# Recognizing a Nonpolar Helical Surface on DoxX

A surface rich in alanine, glycine, valine and leucine offers a binder few charges to pair with and few side chains that can form hydrogen bonds. This site on the DoxX protein from Actinomycetes posed that problem for a 64-residue minibinder of two helices. All structures and outcomes described here were computed, and none was measured.

Target sequence: MKLRNLPTRLATGAFILHSGLEKWRGDEATAQALHGMASGTFPVLKGLRPTEFLRTLSVGEIALGAALLSPTVSTGVAGAALTGFSGSLLATYLRTPGLTKPGSVWPTPDGLGISKDVWMLGIGLGLLADALTRSAAEKLPTRS

Starting binder sequence: PPSPDQEFRNTRAAYEAILAFAGFVLGVAIVANPDASDELKRRAAISGVENLRLFVELNDRADQ

The predicted pose of the binder on its target:
Amino acid sequence: MKLRNLPTRLATGAFILHSGLEKWRGDEATAQALHGMASGTFPVLKGLRPTEFLRTLSVGEIALGAALLSPTVSTGVAGAALTGFSGSLLATYLRTPGLTKPGSVWPTPDGLGISKDVWMLGIGLGLLADALTRSAAEKLPTRS
Amino acid sequence: PPSPDQEFRNTRAAYEAILAFAGFVLGVAIVANPDASDELKRRAAISGVENLRLFVELNDRADQ
Repeated sequence: MKLRNLPTRLATGAFILHSGLEKWRGDEATAQALHGMASGTFPVLKGLRPTEFLRTLSVGEIALGAALLSPTVSTGVAGAALTGFSGSLLATYLRTPGLTKPGSVWPTPDGLGISKDVWMLGIGLGLLADALTRSAAEKLPTRS
Repeated sequence: PPSPDQEFRNTRAAYEAILAFAGFVLGVAIVANPDASDELKRRAAISGVENLRLFVELNDRADQ
């Protein structure tokens, strides 16, 4: 783990790990709310019951948070995982009625909570860009 | 309400979509890996796009 990525990985990793741990113990009301939003965006998820969905999401968030916090997980891997997670949340945010103001991408009060996960997309893309820039630089010939 | 057989197919499709999305993410991770060969990155990019297409297709079928 490079020092320049430590603040972003620690902050995002700690937050996401905590969020995943909370979801593991989530109640039926939480499961129904989250499953409803996700399956409205990705209809294939209607094949899961709300509690199955919540537990699957919890495991995914715990794994992502742990990967972000782990110094053995490369910045490229952590960035790809965070980007994938946050991209799916962005899709859910944009496609769930009532979360964005009409004709815009800006949140209503109901969308404000999930809208913060859009910032995680920026962080994930930043981690990927750093990894891809390092990959290109490492392919250059060494000086003699 | 869906029959038990249709409920089983719907649940299988949900898990297939989750795995397809995971495969897409894995493809991106391999492309971003500086230790991966150019050949592996190319195959991972192709496989990643195919997984994303499968994810989209499974959602489109479920939306019908």

In the starting model, the binder's first helix ran from target Val44 and Leu48 past Ala80 to Leu132, while the end of its second helix covered target Phe42, Pro43 and Val44. Each round compared a variant with the baseline, the best design up to that point.

## 1. Asp63Ala

For the Asp63Ala variant, the predicted binding affinity improved greatly, and it became the baseline. Both residues, near the end of the second helix, lay against target Pro43. Alanine probably kept that contact without the cost of holding a carboxylate beside a nonpolar ring. Binder Val25 also gained a contact with target Ala81.

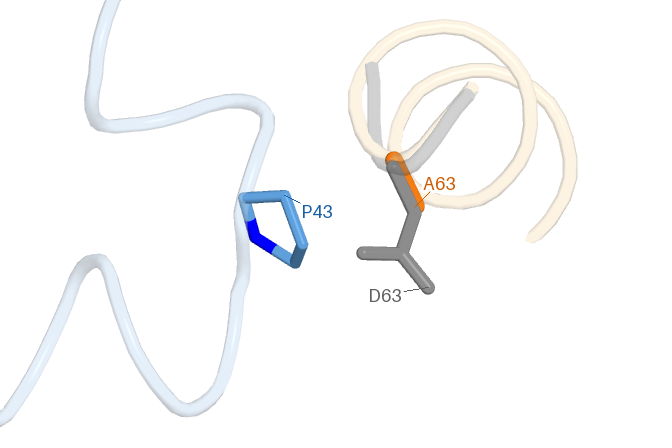
Asp63Ala beside target Pro43, with the old side chain in gray, the new one in orange and the target in blue. The close-ups each come from a single predicted structure, whose polar contacts are dashed; the text counts only contacts that most of the models share.

## 2. Ala29Lys

With Ala29Lys, predicted binding weakened sharply. Alanine on the first helix had rested against target Val77, whereas the variant could not be placed reliably. A long, charged side chain presumably fitted poorly where the helices approached closely.

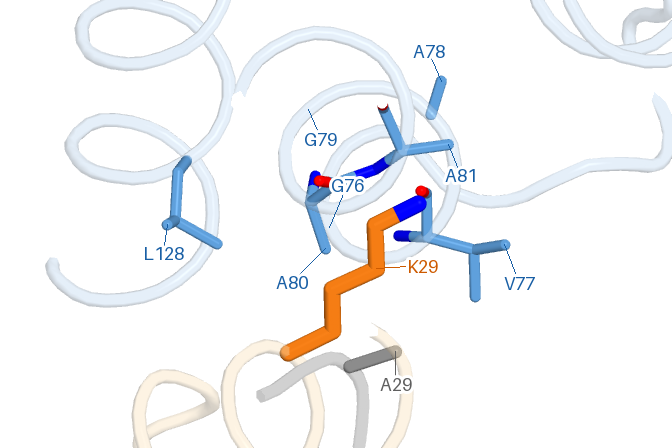
Ala29Lys overlaid on the baseline pose, near target Gly76, Val77 and Ala80.

## 3. Ala17Glu

The Ala17Glu variant looked, in prediction, like a far worse binder than the baseline. This first-helix alanine had touched target Val44. No dependable arrangement emerged with glutamate, whose charge would probably have been shielded from water without a compensating partner.

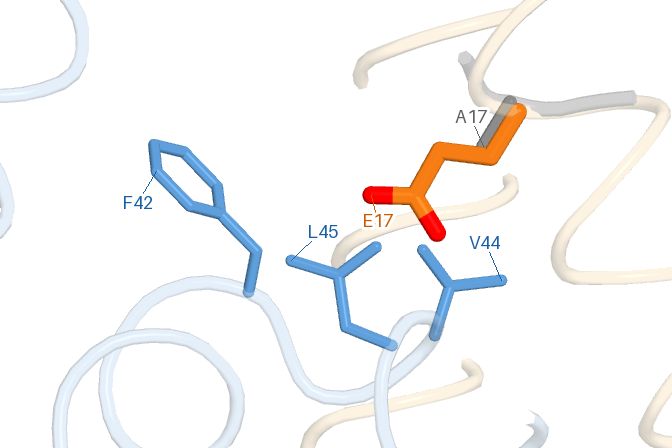
Ala17Glu superimposed on the baseline pose, near target Phe42, Val44 and Leu45.

## 4. Phe21Ala

For the Phe21Ala variant, the computed affinity improved, and the mutation was carried forward. The ring, midway along the first helix, had lain over target Gly84, while alanine made no lasting contact. The contacts did not explain the gain.

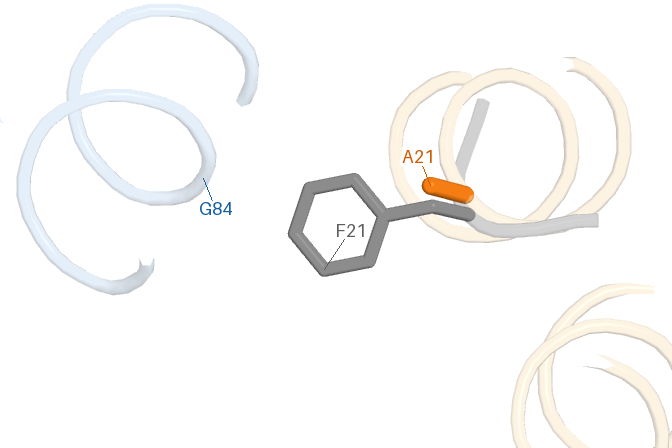
Phe21Ala opposite target Gly84.

## 5. Asn59Ala

With Asn59Ala, modelled binding weakened greatly. From the second helix, asparagine had contacted target Phe42 and Val44 and hydrogen-bonded to the Val44 backbone. Alanine left the binding mode uncertain, plausibly because a methyl group could supply neither the reach nor the hydrogen bond.

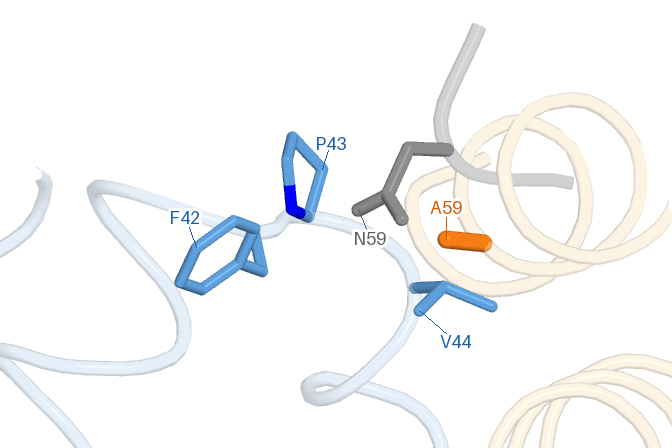
Asn59Ala overlaid on the baseline pose, beside target Phe42, Pro43 and Val44.

## 6. Val49Thr

The Val49Thr variant looked like a much worse binder than the baseline in the model. Neither residue, on the second helix, made steady contact with the target, so the interface offered no explanation. An effect of the added hydroxyl on the binder's own packing was one possibility.

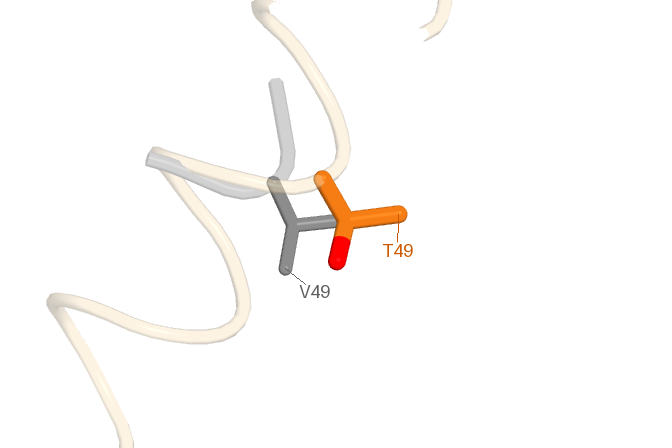
Val49Thr, with no target residue near enough to be drawn.

## 7. Ala14Gln

For the Ala14Gln variant, the predicted affinity declined steeply. Alanine on the first helix had nestled against target Gly47 and Leu48, and its replacement gave no trustworthy complex. The likely inference was that a space suited to a methyl group could not hold a longer, polar side chain.

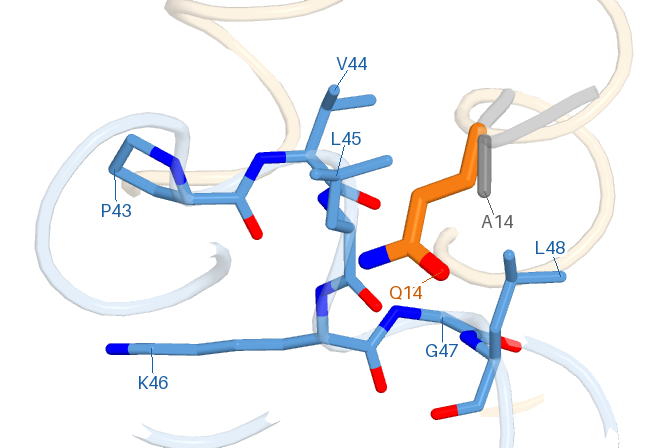
Ala14Gln placed on the baseline pose, near target Val44, Gly47 and Leu48.

## 8. Ala13Ser/Tyr15Arg/Arg53Val

With Ala13Ser/Tyr15Arg/Arg53Val, computed binding became much weaker. Binder position 13 grazed target Val44 before and after, and position 53 had no stable target contact in either form. Position 15 exchanged packing against target Leu48 for a salt bridge with target Glu52. An ion pair competing with water may have been poor compensation, but no single mutation could be blamed.

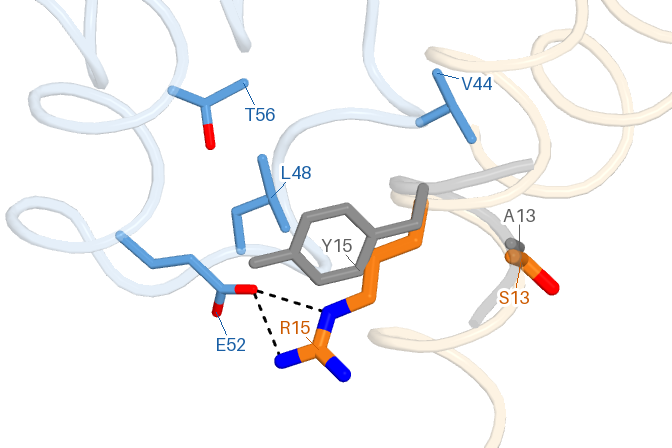
Tyr15Arg and Ala13Ser with target Val44, Leu48, Glu52 and Thr56.

## 9. Asn59Tyr

The Asn59Tyr variant was predicted to be a far worse binder than the baseline, and its placement was unresolved. Although tyrosine can donate a hydrogen bond, its hydroxyl lies beyond a bulky ring. It probably could not reproduce asparagine's fit against target Phe42 and the Val44 backbone.

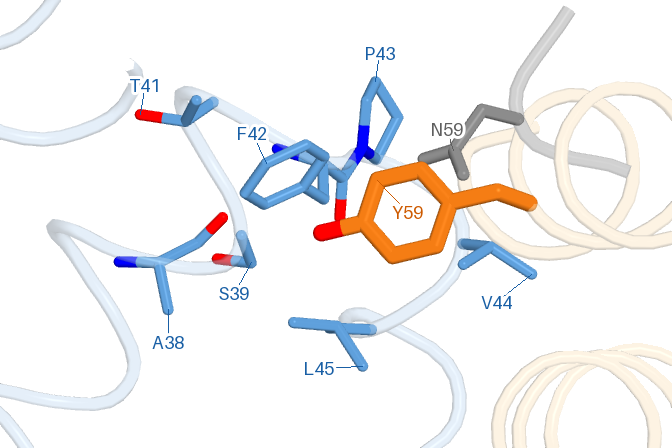
Asn59Tyr overlaid on the baseline pose, near target Thr41, Phe42, Pro43 and Val44.

## 10. Tyr15Ile

For the Tyr15Ile variant, the modelled affinity fell sharply. Tyrosine had leaned from the first helix onto target Leu48, which isoleucine scarcely reached. Hydrophobicity alone thus seemed insufficient without the length and broad face of the ring.

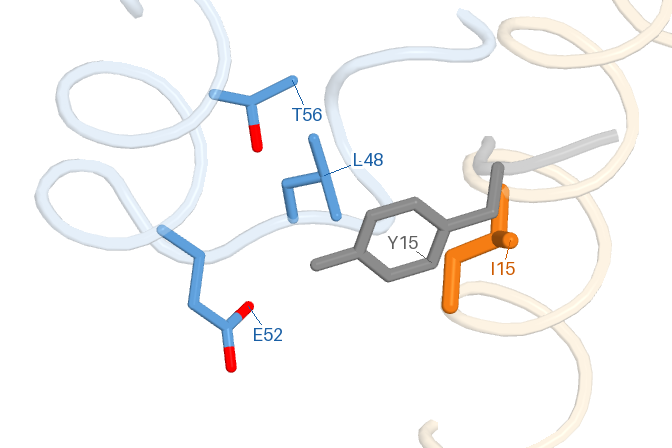
Tyr15Ile beside target Leu48, Glu52 and Thr56.

## 11. Ala62Ser

With Ala62Ser, predicted binding weakened. Both residues, late in the second helix, sat against target Pro43 and Val44. Since those contacts survived, the loss probably reflected the cost of pressing a hydroxyl against hydrocarbon.

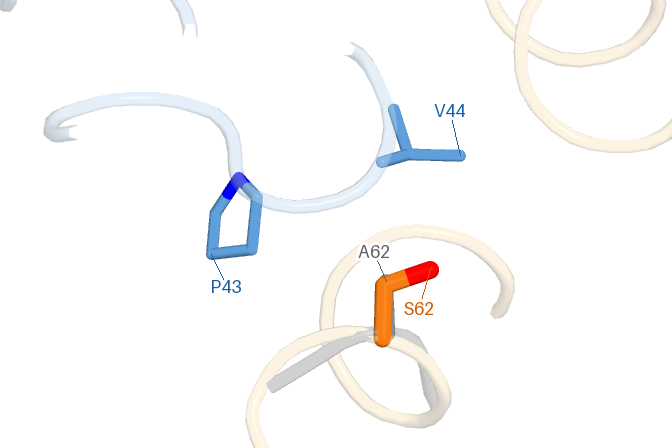
Ala62Ser beside target Pro43 and Val44.

## 12. Pro34Leu

The Pro34Leu variant looked, by computation, like a worse binder than the baseline. Either residue, in the loop between the binder's helices, contacted target Ser135, leaving the decline unexplained by contacts. Proline's restricted backbone may have helped to shape the turn.

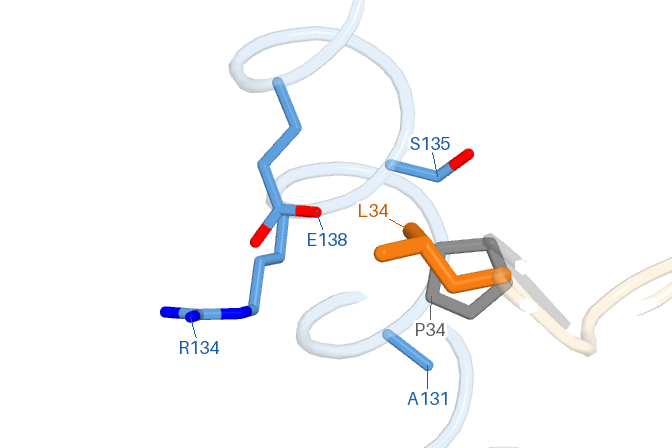
Pro34Leu near target Ala131, Arg134, Ser135 and Glu138.

## 13. Ala21Phe/Ala29Gly/Asn33Asp

For the Ala21Phe/Ala29Gly/Asn33Asp variant, the predicted affinity improved, and all three mutations entered the baseline. The restored phenylalanine again covered target Gly84. Binder Gly29 only brushed target Gly76, Val77 and Ala80, where alanine had pressed on Val77. In the loop, binder Asp33 kept a glancing contact with target Ser135 and added another with Ser74.

Removing a methyl group may have eased the approach of the helices, but the individual contributions were not separated. In particular, the result did not establish a benefit from phenylalanine, whose removal had helped in round 4.

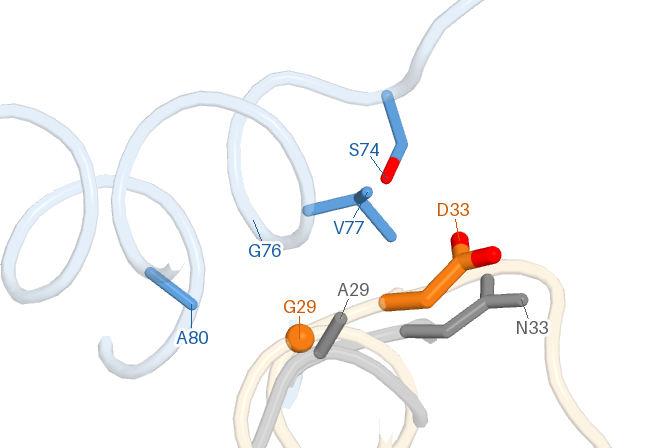
Ala29Gly and Asn33Asp with target Ser74, Gly76, Val77 and Ala80.

## 14. Phe21Trp/Asp33Pro/Leu58Lys

With Phe21Trp/Asp33Pro/Leu58Lys, modelled binding weakened severely, and no convincing complex formed. In the baseline, binder Phe21 had covered target Gly84, Asp33 had skimmed target Ser74 and Ser135, and Leu58 had just reached target Val44. A larger ring, a stiffened loop or a charge beside valine could each have been responsible.

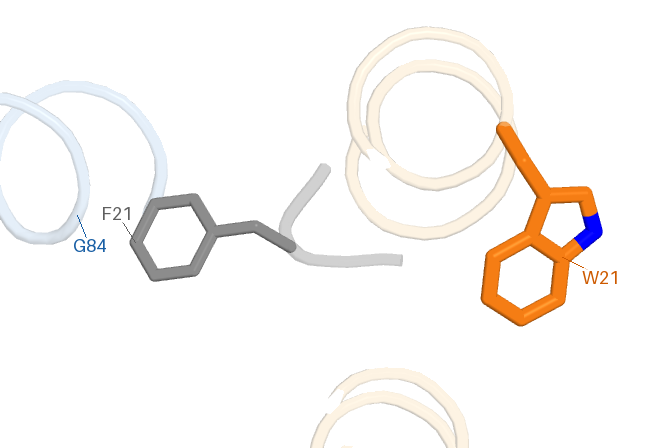
Phe21Trp superimposed on the baseline pose, opposite target Gly84.

## 15. Asn59Leu

The Asn59Leu variant looked like a much poorer binder than the baseline in prediction, with no reliable docking. Leucine approximates asparagine in size and might have suited target Phe42 and Val44, but its side chain cannot hydrogen-bond. Together with the alanine and tyrosine results, this suggested that the amide's well-placed bond to the target backbone was what mattered.

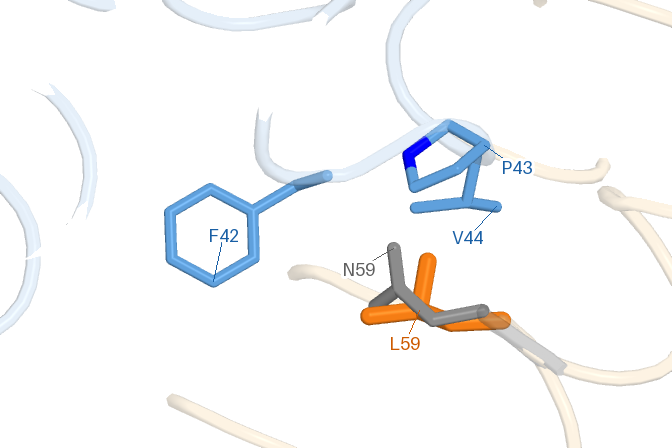
Asn59Leu placed on the baseline pose, beside target Phe42, Pro43 and Val44.

## 16. Val28Ala

For the Val28Ala variant, the computed affinity held roughly steady, and the baseline was retained. Valine on the first helix had contacted target Ala80 and Leu128, whereas alanine merely grazed Ala80. That packing apparently contributed little on balance, or was offset by alanine's greater preference for a helix.

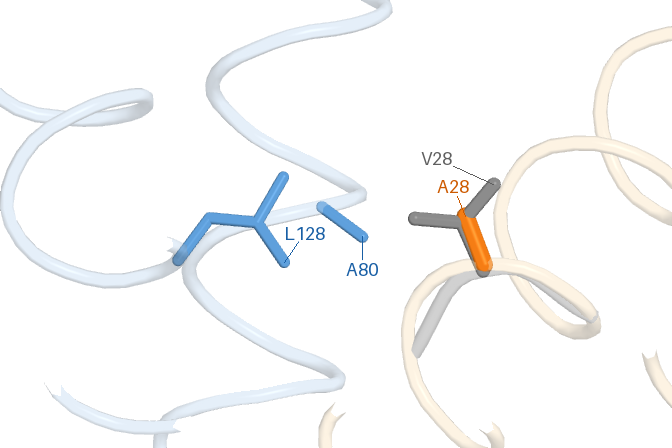
Val28Ala beside target Ala80 and Leu128.

## 17. Val49Thr

With Val49Thr, now made on the round 13 baseline, predicted binding was about unchanged, and the mutation was not kept. Position 49 again lacked steady target contact, although the backbone of binder Ala32 gained a hydrogen bond to target Ser135. The contrast with round 6 suggested that the effect depended on the surrounding sequence.

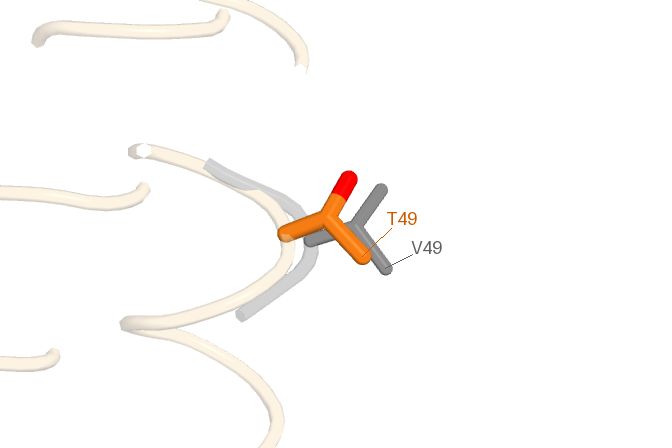
Val49Thr, with no target residue within drawing distance.

## 18. Tyr15Ile/Leu19Ile/Leu40Arg

The Tyr15Ile/Leu19Ile/Leu40Arg variant was modelled as a far worse binder than the baseline and could not be positioned with confidence. Of the original binder residues, only Tyr15 had held a steady contact, with target Leu48. Its replacement was the leading suspect, given round 10, though the other mutations could have contributed.

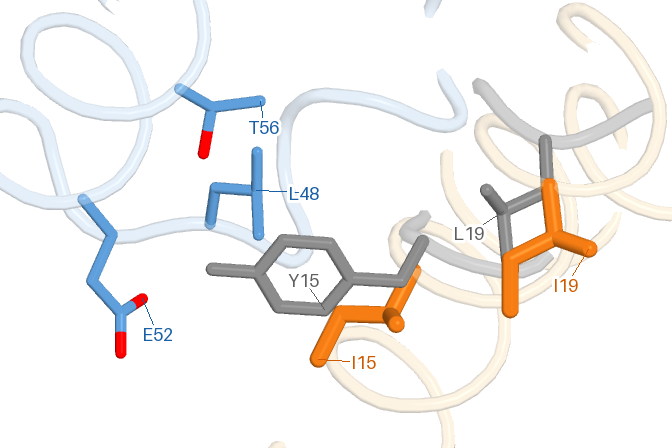
Tyr15Ile and Leu19Ile overlaid on the baseline pose, near target Leu48, Glu52 and Thr56.

## The resulting design and the site's preferences

The best design was that of round 13, which differed from the start by Ala29Gly/Asn33Asp/Asp63Ala. Its predicted binding was far better than the start's, and its interface was modelled with confidence.

Final binder sequence: PPSPDQEFRNTRAAYEAILAFAGFVLGVGIVADPDASDELKRRAAISGVENLRLFVELNDRAAQ

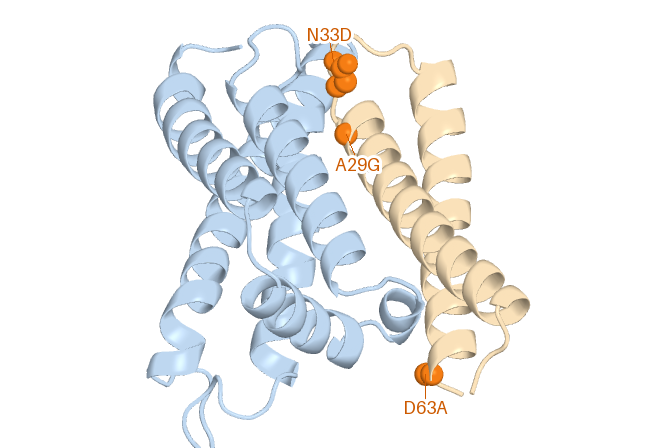
The final complex, with the target in pale blue, the binder in pale orange and side chains that differ from the start as orange spheres.

The predictions favored a close fit around the target segment from Phe42 to Leu48. There the binder was best served by Asn59, hydrogen-bonded to the target Val44 backbone, by the ring of Tyr15 against target Leu48, and by small, nonpolar alanines at positions 14, 17, 62 and 63. Farther along, they favored a very small residue at binder position 29 and proline at 34, while the larger side chains at 21 and 28 appeared dispensable.

The changes to avoid, by the same predictions, were added bulk, charge or polarity at the small positions, loss of the ring at 15, and replacement of the amide at 59, even by a hydrophobic side chain of similar size.